Q: What are the two sequences?

A: The target is a LytTR family transcriptional regulator from a Saprospiraceae bacterium, possibly just one domain: MHKDRIALSNGNGFMFRPIQELMYCVADGSYTRLYFYPDFKYLVTKSLGQLEALLSDSGFLRIHKSHLINMVYVEEVKNQSVHLVIMKNGEELNYSRNKKYEILDYFNKPSDGQAEDRLWAK

The starting design is a 68-residue minibinder: SHEKELLRRAQEALKEAQAMKDSEAIVEFLEKFKDEFNAYAKKYKINLEKPGFMKIEAAIADLYNANQ

A model of the two together, with the target as the first chain:
Amino acid sequence: MHKDRIALSNGNGFMFRPIQELMYCVADGSYTRLYFYPDFKYLVTKSLGQLEALLSDSGFLRIHKSHLINMVYVEEVKNQSVHLVIMKNGEELNYSRNKKYEILDYFNKPSDGQAEDRLWAK
Amino acid sequence: SHEKELLRRAQEALKEAQAMKDSEAIVEFLEKFKDEFNAYAKKYKINLEKPGFMKIEAAIADLYNANQ
Repeated sequence: MHKDRIALSNGNGFMFRPIQELMYCVADGSYTRLYFYPDFKYLVTKSLGQLEALLSDSGFLRIHKSHLINMVYVEEVKNQSVHLVIMKNGEELNYSRNKKYEILDYFNKPSDGQAEDRLWAK
Repeated sequence: SHEKELLRRAQEALKEAQAMKDSEAIVEFLEKFKDEFNAYAKKYKINLEKPGFMKIEAAIADLYNANQ
């Protein structure tokens, strides 16, 4: 295990929260909004890129210029007519076309080159 | 004041942690300090919504995150 907790601060003292509860991060101007399971939100001044680097070994994937997601919280991937990740909390997040196969590969077993057309498991 | 003492302790904790070479030691030290900091602030009802506290809290959080 590389990291268990993330340290957050916003003037209310130190808050250390389990990384496993962090579902996704959304860029919001010069800020990033963090969404923790089940319903806690937290705004930080770190950029999405800084958070991506911090969380690089924790199962997070940058799926869009504005979205960094914890892959364990993905419920469904829509990859036909729309490019959406459906999170366990019902949130729908767009992913960039160039991330399609990286997202799908997360859920596919190592196999042949046609695995990207199969339905994937949660 | 209790406020000044807490800020002094936080500044000293950051300096001490920055001098450490072992990331696991840094993390362990800062976990312990976090509990002491929060307990002290709660005990004396210190208002942490001031630039001095916000700055030191961010610096300590950054050091913790960089070493975990």

Q: Where is the site?

A: The binder's second and third helices face target strands bearing Arg5, Ala7, Phe14 and Phe16, beside the Asn10–Gly13 loop. All structures and effects here are computational predictions, judged at the interface, rather than measurements. Each mutant alters the template, the best binder so far.

Q: What do p.Glu57Tyr and p.Asn65Ala do in helix 3?

A: The modelled interface deteriorates. Glu57 lay against target Gly13 and Phe14, while Asn65 hydrogen-bonded to the target's Ala7 backbone, which an alanine side chain cannot do. The mutant has no reliable placement, and either mutation could be responsible.

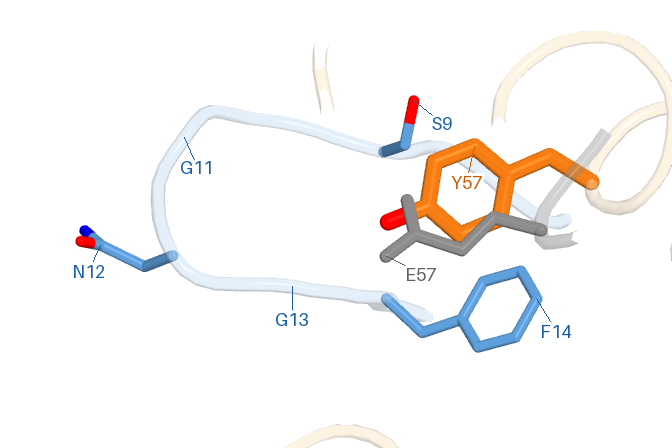
Position 57 in p.Glu57Tyr near target Gly13 and Phe14, with the old side chain gray, the new orange and target residues blue. Throughout, dashed lines are the polar contacts of just the one model drawn; only those that persist from model to model count as bonds in the text.

Q: And p.Phe29Met, in helix 2?

A: It is predicted to be tolerated, with no appreciable change. Neither hydrophobic side chain makes lasting contact with the target. The template stays.

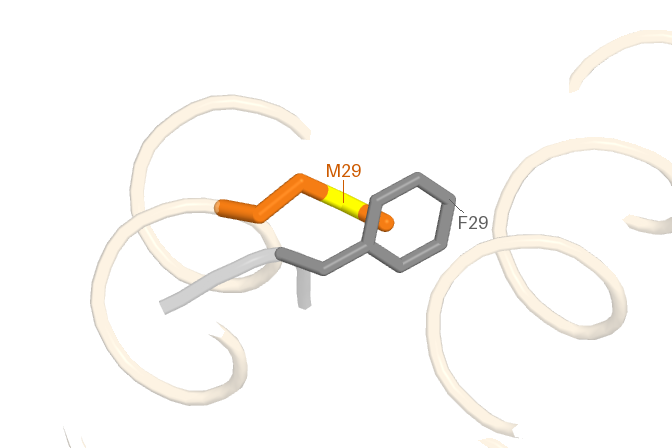
The p.Phe29Met mutation, with no target residue near enough to draw.

Q: What about p.Phe37Trp with p.Ala61Ser?

A: The pair is predicted to be damaging. Phe37 rested on target Phe14, and Ala61 on target Ala7. Extra bulk or a hydroxyl may disturb these nonpolar contacts, but the mutant's position is too uncertain to tell.

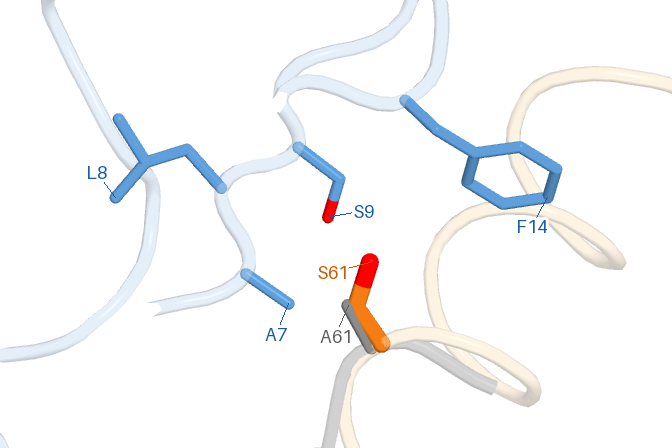
The p.Ala61Ser mutation beside target Ala7 and Phe14.

Q: How do p.Ala58Leu and p.Tyr64Asp fare in helix 3?

A: The modelled interface deteriorates, with no trustworthy pose. Ala58 only grazed target Ser9, whereas Tyr64 covered target Ala7 and Phe16. Swapping that ring for a short acid plausibly hurts, though the leucine may contribute.

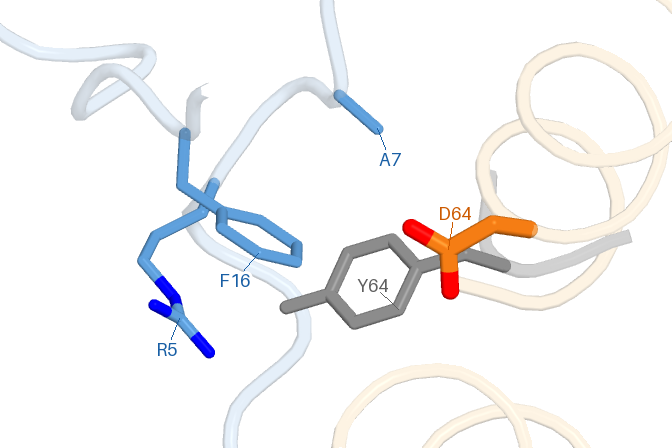
The p.Tyr64Asp mutation near target Arg5, Ala7 and Phe16.

Q: What follows from p.Glu31Trp plus p.Asn65Ile?

A: Together they are predicted to be damaging. Glu31, in helix 2, formed a salt bridge with target Arg5, and Asn65 bonded to the target backbone. Neither hydrophobic replacement can reproduce its predecessor's bond, which may be why no convincing complex emerges.

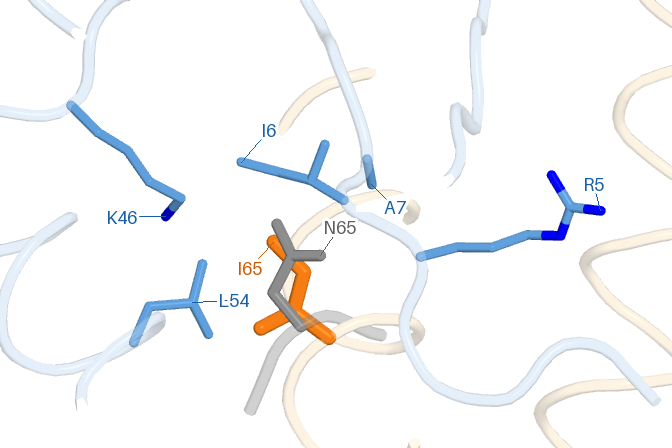
The p.Asn65Ile mutation near target Ile6, Ala7 and Leu54.

Q: And p.Glu28Lys in helix 2, with p.Leu48Phe in the following loop?

A: The modelled interface improves, and this mutant becomes the template. Leu48 merely brushed the target loop, but Phe48 lies against its Asn12 and Gly13. Binder Glu57 gains a hydrogen bond to the target's Gly11 backbone, and binder Phe33 reaches target Phe14. Position 28 has no persistent contact either way, although a charge effect remains possible.

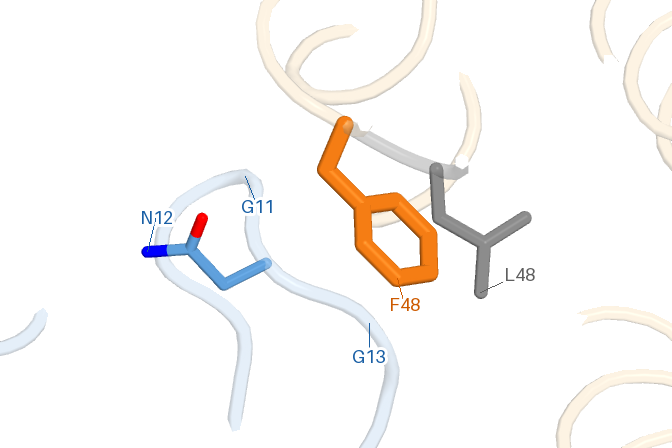
The p.Leu48Phe mutation beside target Gly11, Asn12 and Gly13.

Q: What does p.Lys34Gly do in helix 2?

A: It is predicted to be highly advantageous, and is carried forward. Lys34 leaned on target Phe14 and Phe16, but put its positive charge near target Arg5. Glycine hardly meets those rings. Binder Phe37 now reaches target Gly13, while binder Phe33 leaves Phe14. Relief of repulsion and crowding probably outweighs the lost packing.

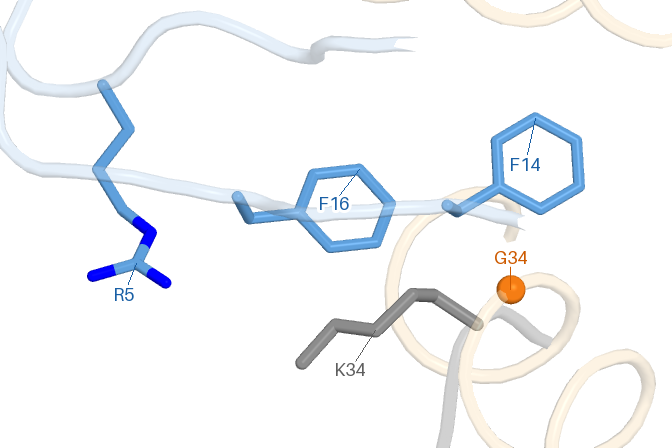
The p.Lys34Gly mutation near target Arg5, Phe14 and Phe16.

Q: And p.Asn38Trp, one helical turn along?

A: The modelled interface deteriorates sharply. Asn38 hydrogen-bonded to the backbone of target Phe14, and the mutant cannot be placed with confidence. A bulky indole probably cannot substitute for a small amide against this strand.

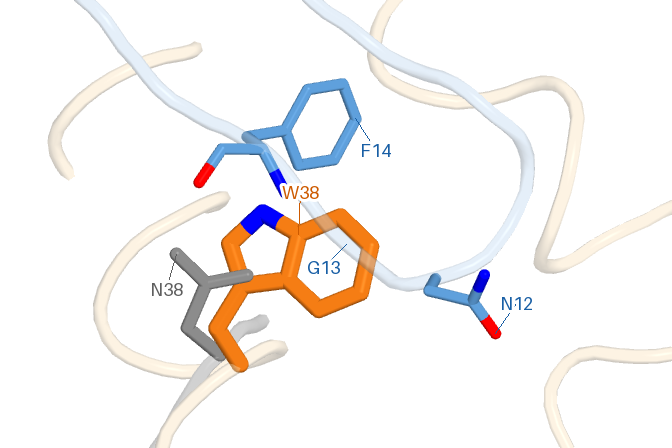
The p.Asn38Trp mutation overlaid on the template's pose, near target Asn12, Gly13 and Phe14.

Q: How about p.Glu49Lys in the loop and p.Ala58Glu in helix 3?

A: This combination is predicted to be severely damaging. Lys49 skims the target's Asn10–Asn12, where glutamate had no stable contact, and Glu58, like alanine, only grazes target Ser9. Binder Glu57 loses its packing against target Gly13. These small shifts do not explain so large a decline.

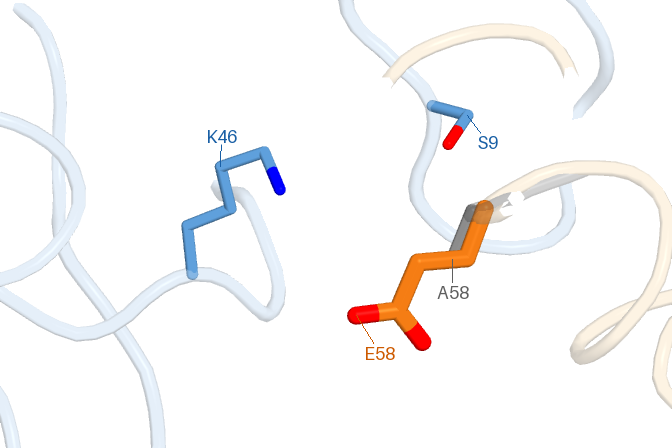
The p.Ala58Glu mutation near target Ser9 and Lys46.

Q: What happens with p.Phe48Leu and p.Glu57Met?

A: The modelled interface improves, giving a new template. The restored Leu48 keeps contact with target Gly11 but not Asn12. Glu57 had been hydrogen-bonding to the target's Gly11–Gly13 backbone; Met57 gives that up and packs against target Ser9, Gly13 and Phe14. Binder Met54 also reaches target Asn10. A flexible nonpolar chain may suit the spot beside Phe14 better than a charge, but the credit cannot be divided.

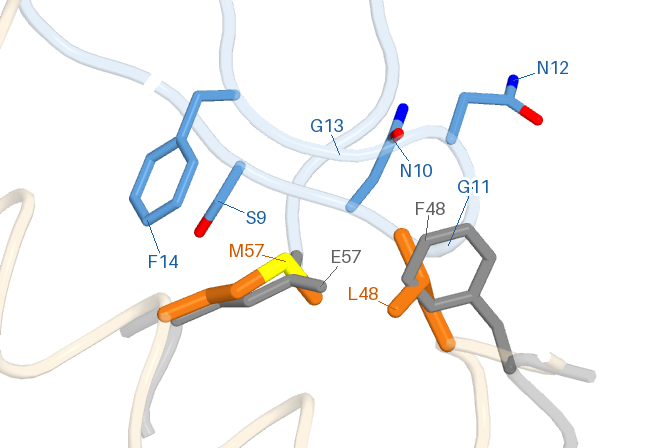
The p.Glu57Met and p.Phe48Leu mutations beside target Ser9 through Phe14.

Q: And p.Gly34Met with p.Asp35Glu, in helix 2?

A: They are predicted to be damaging. Met34 presses on target Phe14 and Phe16, while Glu35 loses aspartate's faint contact with Phe16. Binder Tyr64 gains a hydrogen bond to target Arg5, but binder Glu31 and Asn38 lose packing on target Phe16 and Gly13, respectively. Methionine is uncharged, so bulk at 34 may itself be unwelcome, though Glu35 could share the blame.

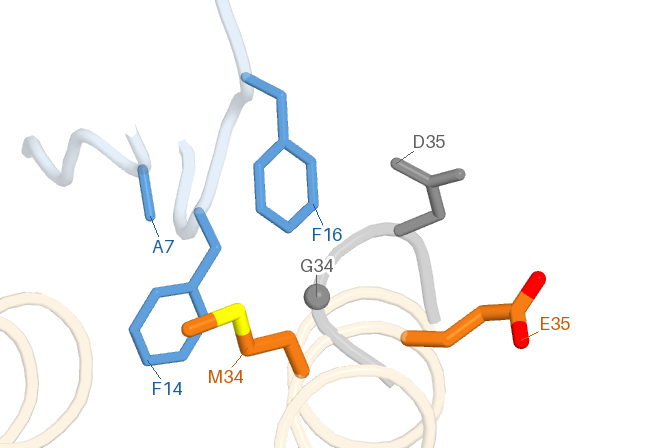
The p.Gly34Met and p.Asp35Glu mutations near target Phe14 and Phe16.

Q: What does p.Tyr64Pro do to helix 3?

A: The modelled interface deteriorates greatly. Tyrosine spanned target Arg5, Ala7 and Phe16, and proline holds none of them. Binder Met57 also slips off target Ser9. As with aspartate here, the missing ring is a likely cause, and proline may also distort the helix.

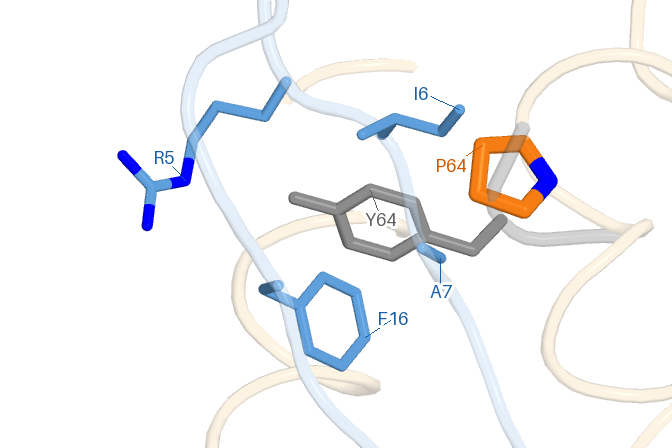
The p.Tyr64Pro mutation near target Arg5, Ala7 and Phe16.

Q: What about p.Ala61Phe with p.Gln68Glu, at the binder's C-terminus?

A: The predicted effect is very damaging, leaving no dependable pose. Ala61 sat against target Ala7, where a ring may not fit. Gln68 lay along target Lys3 and Arg5, so an acid might seem suitable, but its own effect cannot be separated.

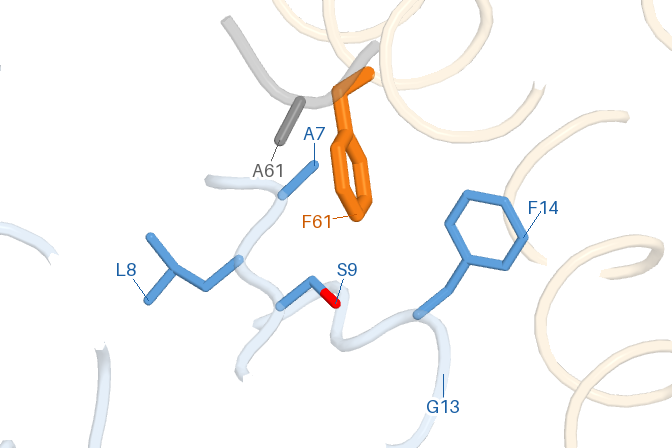
The p.Ala61Phe mutation near target Ala7, Ser9 and Phe14.

Q: And p.Asp35Leu alone?

A: The modelled interface is essentially unchanged. Leucine packs against target Phe16, which aspartate scarcely reached, yet the added nonpolar contact brings no clear benefit. The template keeps Asp35.

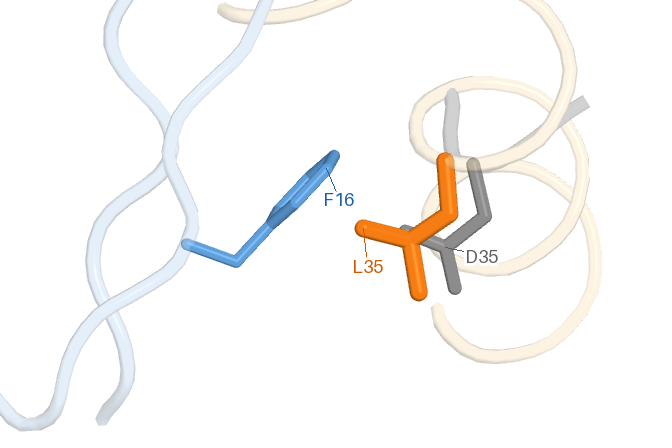
The p.Asp35Leu mutation beside target Phe16.

Q: How does p.Leu48Phe fare alongside p.Asn65His?

A: This mutant is predicted to be strongly damaging. Phe48 extends contact from target Gly11 to Asn12 and Gly13. His65 keeps the bond to the target's Ala7 backbone and adds contact with target Ile6, while binder Met54 loses target Asn10. The contacts offer little explanation for a drop this size.

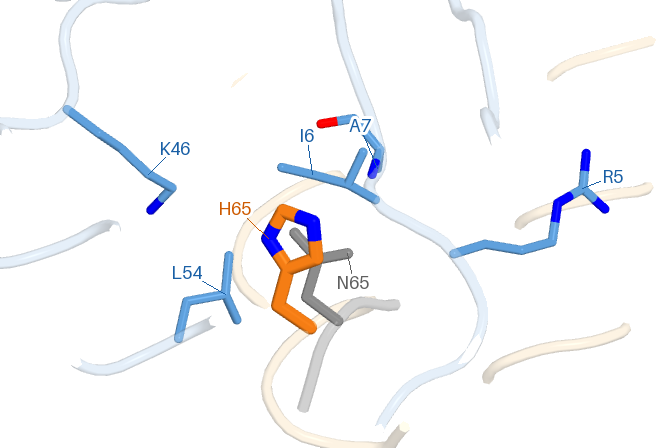
The p.Asn65His mutation near target Ile6, Ala7 and Leu54.

Q: And p.Phe37Trp with p.Asn38Phe, in helix 2?

A: The modelled interface deteriorates steeply, and the binder's placement becomes uncertain. Both original residues touched target Phe14, with Asn38 bonding to its backbone. Phenylalanine cannot make that bond, echoing p.Asn38Trp, though Trp37 may add crowding.

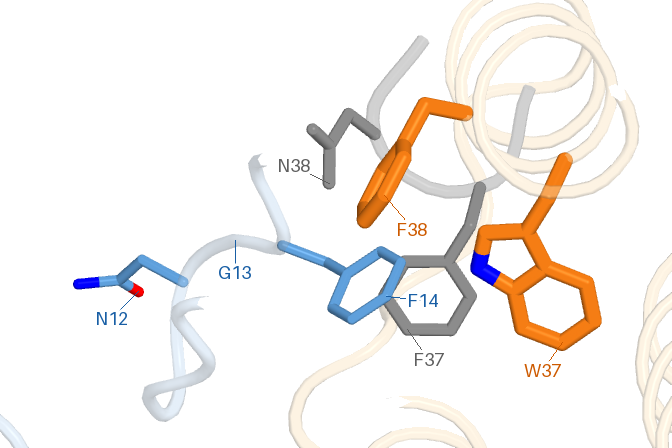
The p.Asn38Phe and p.Phe37Trp mutations near target Gly13 and Phe14.

Q: What about p.Leu48Phe with p.Asp62Ser, in helix 3?

A: Here the prediction is heavily damaging, with no credible pose. Leu48 touched target Gly11, and Asp62 formed a salt bridge with target Lys46 that neutral serine cannot keep. That loss may matter, but Phe48, helpful or at least accommodated alongside Glu57, may also sit poorly with Met57.

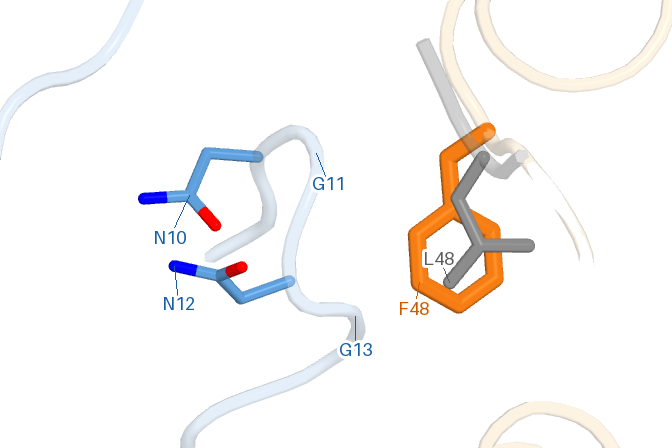
The p.Leu48Phe mutation overlaid on the template's pose, near target Asn10 through Gly13.

Q: Which design is best overall?

A: The template carrying p.Glu28Lys, p.Lys34Gly and p.Glu57Met, whose confidently modelled interface is greatly improved over the start: SHEKELLRRAQEALKEAQAMKDSEAIVKFLEKFGDEFNAYAKKYKINLEKPGFMKIMAAIADLYNANQ

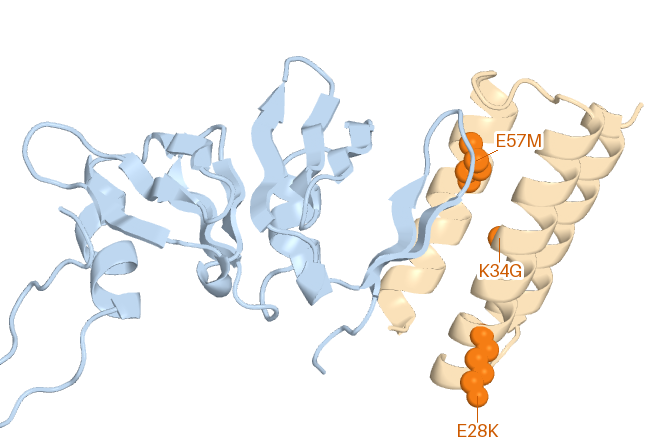
The whole final complex, with the target pale blue, the binder pale orange and side chains differing from the start as orange spheres.

Q: What does this target want from a binder?

A: The predictions favor nonpolar cover for target Phe14 from binder Phe37, Met57 and Ile60, a small Ala61 against target Ala7, and the Tyr64 ring across target Arg5, Ala7 and Phe16. They favor the amides of binder Asn38 and Asn65 bonding to the target backbone, and the acids Glu31 and Asp62 facing target Arg5 and Lys46. Glycine is preferred at binder position 34, and leucine at 48 alongside Met57.

The evidence is firmest at 34, 38 and 64, where single mutations have large effects; the other preferences rest on paired mutations or contacts alone. The predictions argue against a long or positive side chain at 34, aromatic bulk at 38 and losing the ring at 64. Extra contact alone does not ensure a better modelled interface.